# Nanobody substitutions at an interface with NrdH-redoxin

The target was bacterial NrdH-redoxin: MPKKVVVYSTPTCPHCVTVKKYLQDKGISYTDLDVAQDQDAREEMMEKTGRMAVPVVMVDENVIVGFDKAKLDQLLS

The starting nanobody, numbered sequentially along its chain, was: QVQLVESGGGLVQPGGSLRLSCAASRSDSSDTRMGWYRQAPGKERESVASHSSEGSTYYADSVKGRFTISRDNAKNTVYLQMNSLKPEDTAVYYCTTREPGSKDRSWGQGTQVTVSS

Predicted structure:
Amino acid sequence: MPKKVVVYSTPTCPHCVTVKKYLQDKGISYTDLDVAQDQDAREEMMEKTGRMAVPVVMVDENVIVGFDKAKLDQLLS
Amino acid sequence: QVQLVESGGGLVQPGGSLRLSCAASRSDSSDTRMGWYRQAPGKERESVASHSSEGSTYYADSVKGRFTISRDNAKNTVYLQMNSLKPEDTAVYYCTTREPGSKDRSWGQGTQVTVSS
Repeated sequence: MPKKVVVYSTPTCPHCVTVKKYLQDKGISYTDLDVAQDQDAREEMMEKTGRMAVPVVMVDENVIVGFDKAKLDQLLS
Repeated sequence: QVQLVESGGGLVQPGGSLRLSCAASRSDSSDTRMGWYRQAPGKERESVASHSSEGSTYYADSVKGRFTISRDNAKNTVYLQMNSLKPEDTAVYYCTTREPGSKDRSWGQGTQVTVSS
């Protein structure tokens, strides 16, 4: 079964663009939630991380704050 | 797909109270975020309050201290206690659910709340 990948992001976040390009380049499907416009997504991110910092990447139940390529490589191998 | 049934709306004088209920007819997941949005005439639908399955709550600034959201997971039901109601609270109130990490959500048909003297 493919892993469930969710990205919490904003349109103006350069690191969000970087992580989405990384996922696209690896051919990984992901759900992109805009926390600037989606209040429920914003609350979800706060509940999981305690922070309003984007990007946040979920790989199944794993929470990654920011673009951590090494961790993503490990989880998505 | 889950169906949401709202009740408890009505006409009330300023300063009054109402309690809204929303029962989910079927729940495949106890991890959904349940909540309330409202839409006044000529305005966009806005978030009012939400309750995560883990107990976290959110309130819009305009309702903090006046509205209280609560949840009974055994009944798949969420409640909104609305106190100190103002004419500005007049709107159709919609119950909603969404799984965390999803763009998809379910909406109820709405219940009218009218605050008028």

All structures and effects on binding described here were computed predictions, not measurements.

## The CDR loops and the target helix

Round 1 changed binder serine 52 to aspartate and glutamate 99 to arginine, which produced much weaker predicted binding. Ser52 in CDR2 had hydrogen-bonded to target Glu47, while Glu99 in CDR3 only grazed target Glu44. The variant could not be placed reliably. Aspartate beside Glu47 suggested charge repulsion, but this round did not separate the two substitutions.

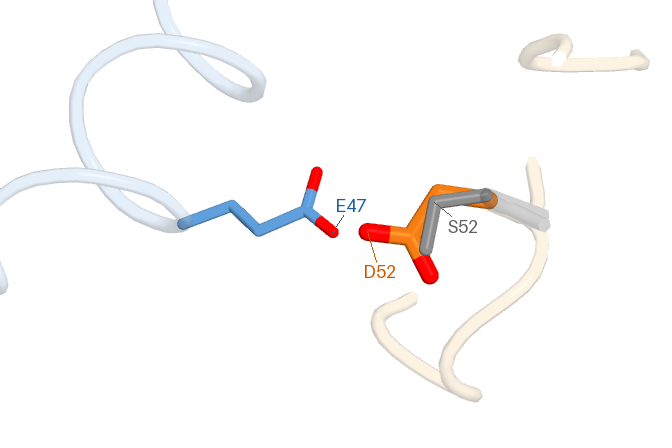
Binder serine 52 to aspartate beside target Glu47, with the old side chain gray, the new one orange and target residues blue. Only one of the repeated predictions is pictured each time, with dashes for its possible hydrogen bonds; the discussion ignores those that don't recur across predictions.

In round 2, where glutamate 99 was changed to lysine, modelled affinity climbed. Like the glutamate, Lys99 made only glancing contact with target Glu44, so direct contacts did not explain the gain. Reversing a negative charge near an acidic surface may have helped at longer range. This became the best design so far.

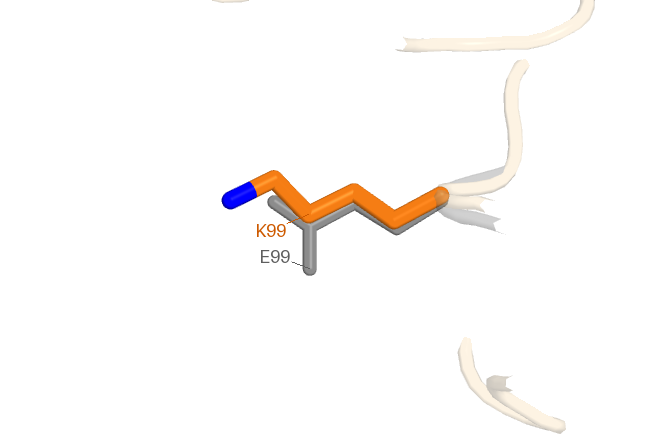
Binder glutamate 99 to lysine, with no target residue close enough to be drawn.

Round 3 changed arginine 105 to histidine in CDR3, and predicted binding held roughly steady. Salt bridges to target Asp38 and Asp40 gave way to a hydrogen bond with Asp40, while the backbone of binder Pro100 gained one to target Lys4. These bonds may have offset the lost charge pairing. Histidine was not carried forward.

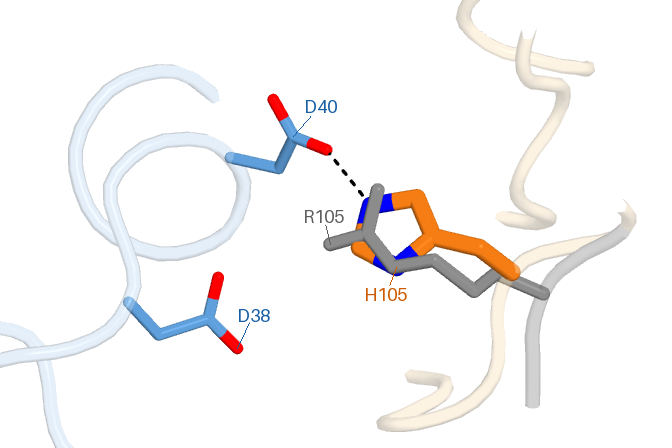
Binder arginine 105 to histidine, with target Asp38 and Asp40.

In round 4, changing arginine 98 to leucine and glycine 101 to isoleucine probably left the binder holding the target far less tightly. In CDR3, Arg98 had formed salt bridges with target Asp38 and Glu44 and rested against Asp40, and the Gly101 backbone had hydrogen-bonded to Glu44. No dependable complex emerged. Either the lost charge or a bulkier, less flexible loop could have been responsible.

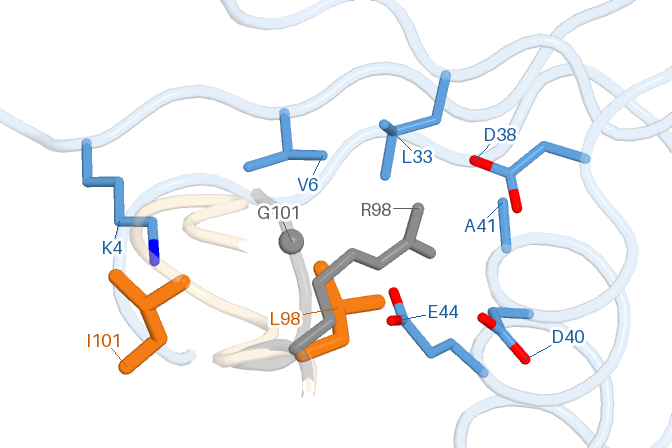
Binder arginine 98 to leucine and glycine 101 to isoleucine, laid onto the earlier pose, with target Lys4, Val6, Leu33, Asp38, Asp40, Ala41 and Glu44.

Round 5 changed arginine 33 to asparagine, and the computed effect was to reduce binding sharply. This CDR1 arginine had lain against target Asp40 and Glu43 and formed a salt bridge with Glu47, all on one helix. The variant's position was left uncertain, probably because short, neutral asparagine supplied neither the reach nor the charge.

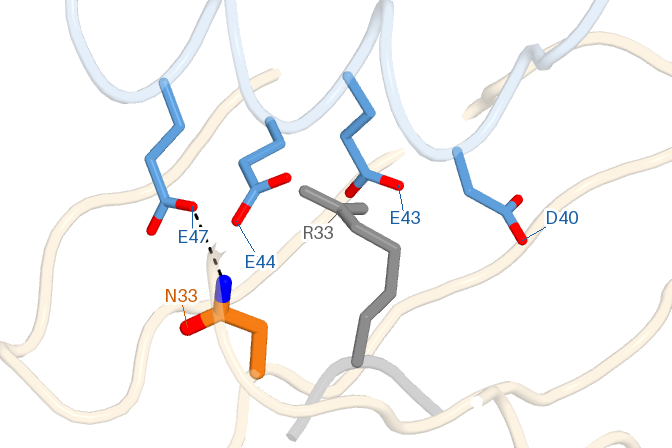
Binder arginine 33 to asparagine, with target Asp40, Glu43, Glu44 and Glu47.

## CDR2 and its partners in CDR3

Round 6 changed tyrosine 58 to glutamine and serine 102 to tyrosine, yielding weaker predicted binding. Gln58 in CDR2 kept the tyrosine's packing against target Gln39 and Glu43 and added a hydrogen bond to Glu43. In CDR3, Ser102 had brushed target Leu33, whereas Tyr102 leaned on target Lys4, which also bonded to the binder's Gly101 backbone. However, framework Tyr37 lost its hydrogen bond to target Asp40, framework Ser47 left target Gln39, and Arg98 stopped packing against Asp40. The new contacts apparently did not make up for these losses.

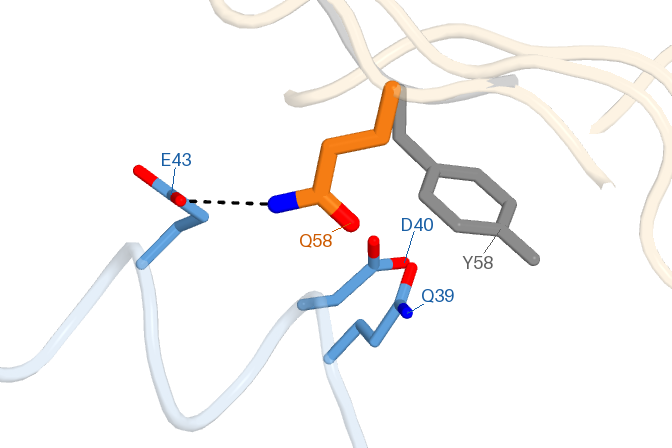
Binder tyrosine 58 to glutamine, with the old binder laid onto the new pose, near target Gln39, Asp40 and Glu43.

When round 7 changed tyrosine 58 to isoleucine and arginine 105 to asparagine, modelled affinity fell steeply. The pair removed both the ring lying on target Gln39 and Glu43 and the charge paired with target Asp38 and Asp40, and no convincing arrangement was found. Since histidine had been tolerated at 105, losing that charge seemed an incomplete explanation.

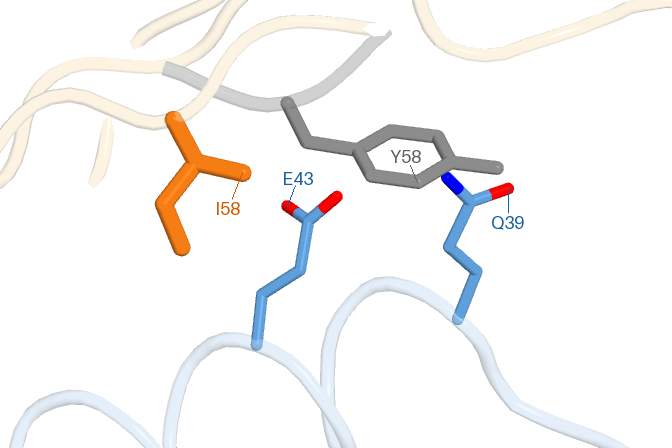
Binder tyrosine 58 to isoleucine, with target Gln39 and Glu43.

Round 8 changed tyrosine 58 to glutamine alone, and predicted binding deteriorated severely against the best design so far. The variant had no reliable placement, suggesting that flexible glutamine was a poor stand-in for a flat ring across target Gln39 and Glu43. The milder loss in round 6 implied that Tyr102 had partly cushioned this substitution.

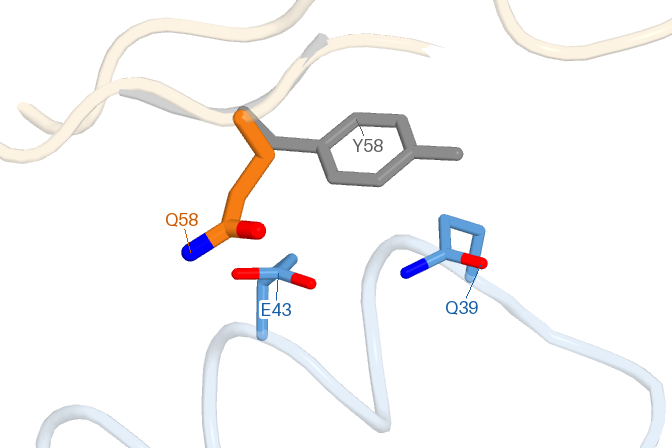
Binder tyrosine 58 to glutamine, laid onto the earlier pose, with target Gln39 and Glu43.

In round 9, changing serine 56 to isoleucine and serine 102 to glycine was expected to leave the binder much less tightly bound. Isoleucine could not reproduce the hydrogen bond from Ser56 in CDR2 to target Glu47, and glycine removed a side chain that had just reached target Leu33. The complex was poorly defined, and neither substitution could be singled out.

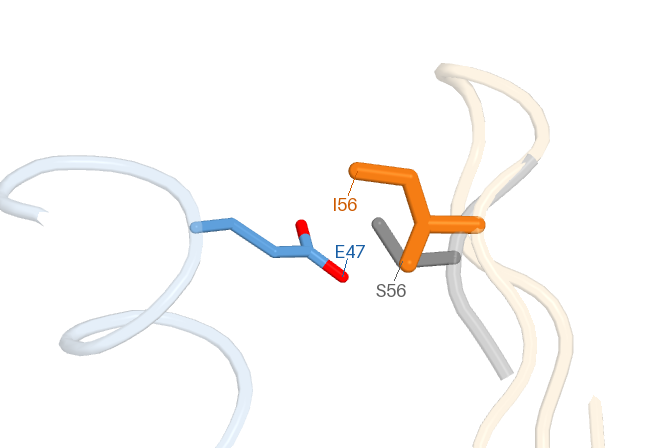
Binder serine 56 to isoleucine, with target Glu47.

Round 10 changed tyrosine 58 to phenylalanine and proline 100 to methionine, which left computed binding essentially as it was. Phe58 still covered target Gln39 and Glu43, suggesting that the ring mattered more than its hydroxyl. In CDR3, Pro100 had only skimmed target Lys4 and Glu44, whereas Met100 packed against Glu44 and Lys48. Binder Arg98 lost its packing on target Asp40. Neither substitution was retained.

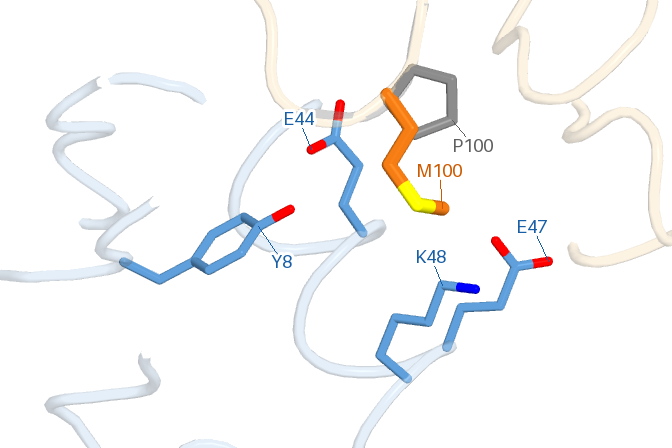
Binder proline 100 to methionine, with target Tyr8, Glu44, Glu47 and Lys48.

## Target Glu47 and the neighbouring strands

Round 11 changed serine 52 to aspartate alone, producing far weaker predicted binding and no trustworthy complex. A hydroxyl that had bonded to target Glu47 became a carboxylate likely to repel it. This substitution was therefore enough to account for round 1, leaving the effect of Arg99 unknown.

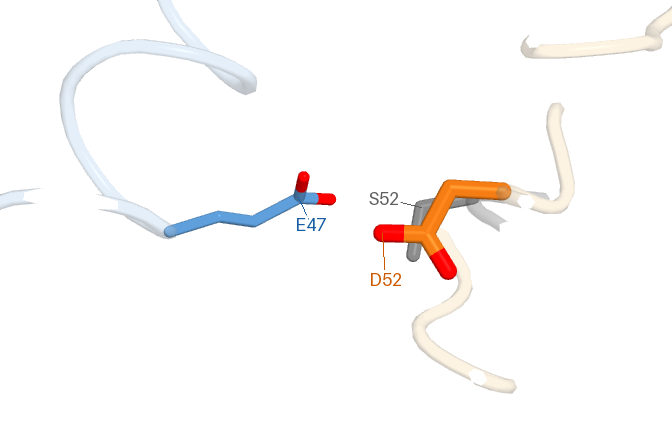
Binder serine 52 to aspartate, with target Glu47.

Where round 12 changed arginine 33 to leucine and lysine 103 to arginine, modelled affinity dropped heavily. Leucine could not preserve the salt bridge from Arg33 to target Glu47. Lys103 in CDR3 had hydrogen-bonded to the backbone of target Asp32 and packed against Leu33, but whether arginine could do likewise was unclear, as the variant had no settled position. The result agreed with round 5 without isolating either substitution.

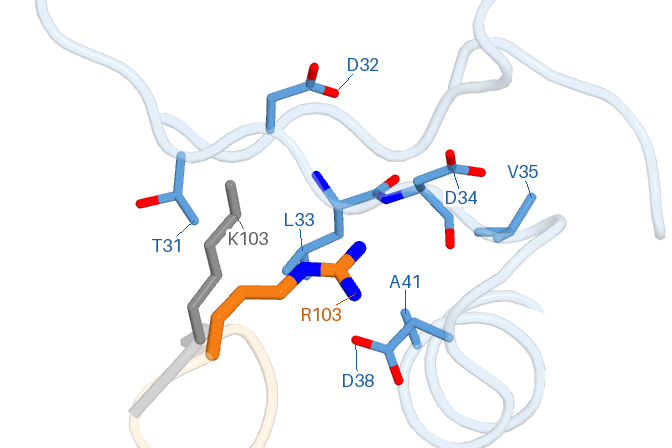
Binder lysine 103 to arginine, laid onto the earlier pose, with target Thr31, Asp32, Leu33, Asp34, Val35, Asp38 and Ala41.

Round 13 changed proline 100 to tryptophan and arginine 105 to lysine, and predicted binding improved. Unlike the lightly touching proline, Trp100 spread across target Lys4, Glu44, Lys48 and Met58, with a backbone hydrogen bond to Lys4. Lys105 kept the salt bridges to target Asp38 and Asp40 and added packing against Asp40. Binder Ser56 exchanged its hydrogen bond with target Glu47 for packing, and Arg98 traded its Asp38 salt bridge for a bond to the Asp40 backbone. Broad contact by the indole ring was a plausible cause, though it was not tested alone. Both substitutions entered the best design so far.

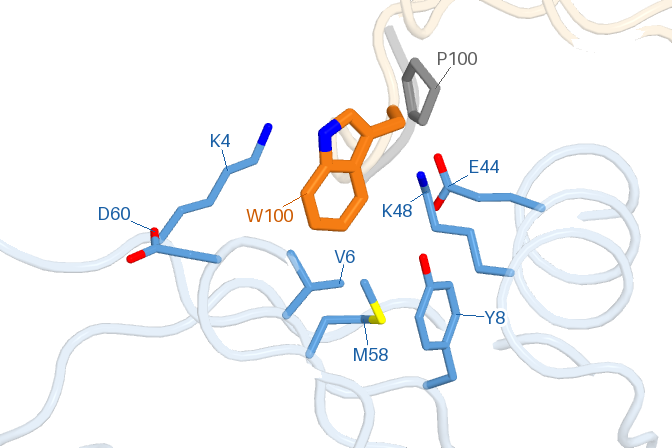
Binder proline 100 to tryptophan, with target Lys4, Val6, Tyr8, Glu44, Lys48, Met58 and Asp60.

In round 14, changing glutamate 54 to arginine and serine 102 to leucine probably left the binder holding the target more tightly. Glu54 in CDR2 had sat close to the like charge of target Glu47, which Arg54 merely grazed. Leu102 lightly touched target Thr31 as well as Leu33. Binder Tyr37 gained packing on target Asp40, and Trp100 on Asp60. Arg98 regained its salt bridge to Asp38 but lost the one to Glu44, along with its Asp40 contacts. Relief of repulsion may have contributed, although the substitutions were not separated. Both were carried forward.

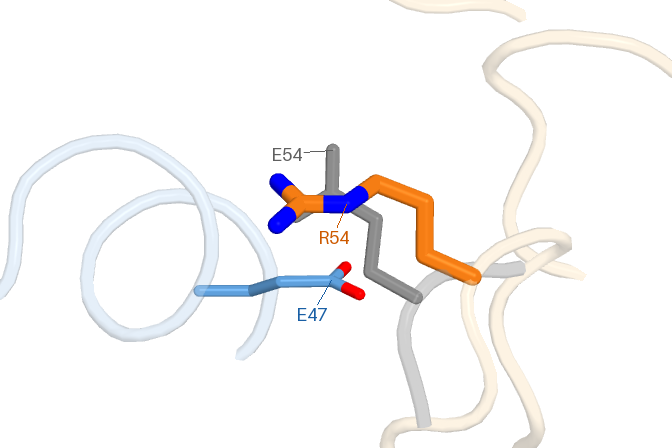
Binder glutamate 54 to arginine, with target Glu47.

## Around target Asp40

Round 15 changed threonine 32 to tyrosine and serine 52 to tyrosine, and the computed effect was to reduce binding greatly. Thr32 in CDR1 had made no consistent contact, whereas Tyr32 packed against target Asp40 and Glu44 and bonded to the Asp40 backbone. Tyr52 gave up the serine's bond to target Glu47, bonding to Asp40 and packing against it and Glu43. Binder Arg33 moved its salt bridge from Glu47 to Asp40 and left Glu43, while binder Asp31 lost its salt bridge to target Lys48. The added bulk seemed to displace established pairings despite making new contacts.

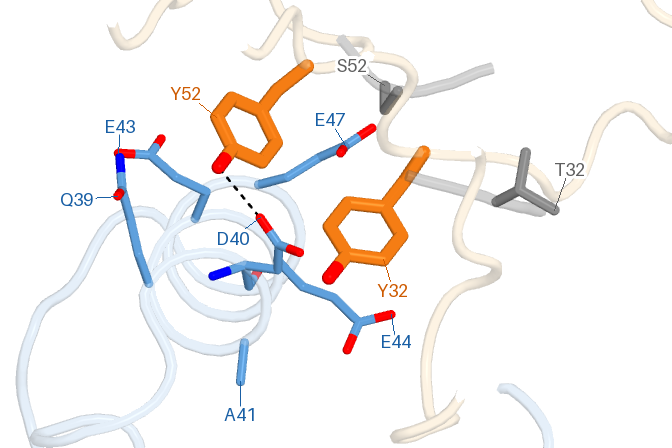
Binder serine 52 to tyrosine and threonine 32 to tyrosine, with target Gln39, Asp40, Ala41, Glu43, Glu44 and Glu47.

Round 16 changed threonine 96 to aspartate, producing much weaker predicted binding. Thr96 in CDR3 had only brushed target Asp40, and aspartate put a like charge beside it. Binder Lys105 lost its salt bridge to target Asp38, and Trp100 lost packing on target Val6 and Asp60. Restored bonds from Ser56 to Glu47, Arg98 to Glu44 and the Trp100 backbone to Lys4 apparently could not outweigh these losses and the likely repulsion.

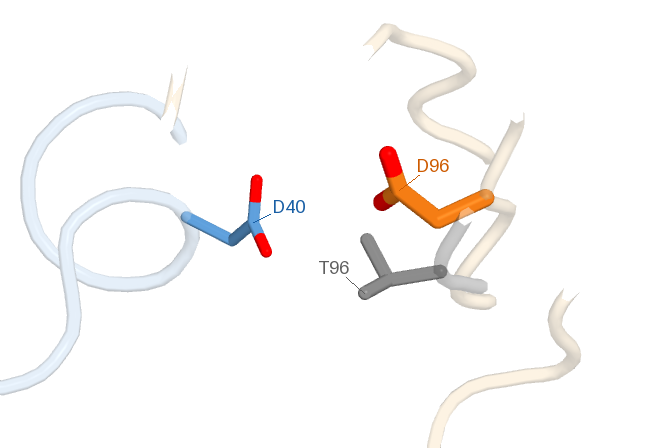
Binder threonine 96 to aspartate, with target Asp40.

## The final interface

The best design overall came from round 14 and carried Arg54, Lys99, Trp100, Leu102 and Lys105. Its interface was modelled with confidence, and its predicted binding was far better than that of the starting nanobody.

Its sequence was: QVQLVESGGGLVQPGGSLRLSCAASRSDSSDTRMGWYRQAPGKERESVASHSSRGSTYYADSVKGRFTISRDNAKNTVYLQMNSLKPEDTAVYYCTTRKWGLKDKSWGQGTQVTVSS

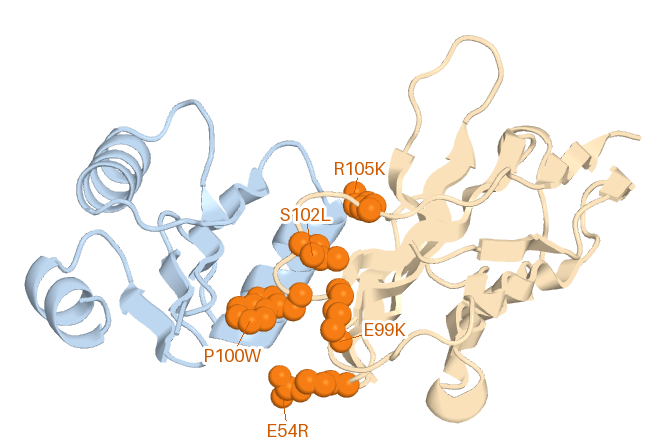
The final complex, with the target pale blue, the binder pale orange and side chains that differ from the start as orange spheres.

The predictions favored positive side chains facing the target's acidic helix and adjoining loop: binder Arg33 at Glu47, Arg98 at Asp38, and Lys105 at Asp38 and Asp40, although histidine could replace arginine at 105. Lysine was preferred to glutamate at 99. The acidic binder residue Asp31 had a complementary partner in target Lys48.

They also favored a small hydroxyl side chain at binder position 52, bonded to target Glu47, and an aromatic ring at 58 over target Gln39 and Glu43. In the best design, Trp100 covered target Lys4, Val6, Glu44, Lys48, Met58 and Asp60 and hydrogen-bonded to Tyr8. Binder Tyr37 bonded to target Asp40, while Gly101 and Lys103 bonded to target Thr31 and Asp32. The changes to avoid, on these predictions, were new negative charge beside target Asp40 or Glu47, loss of Arg33 or the ring at 58, and bulky rings introduced together at 32 and 52.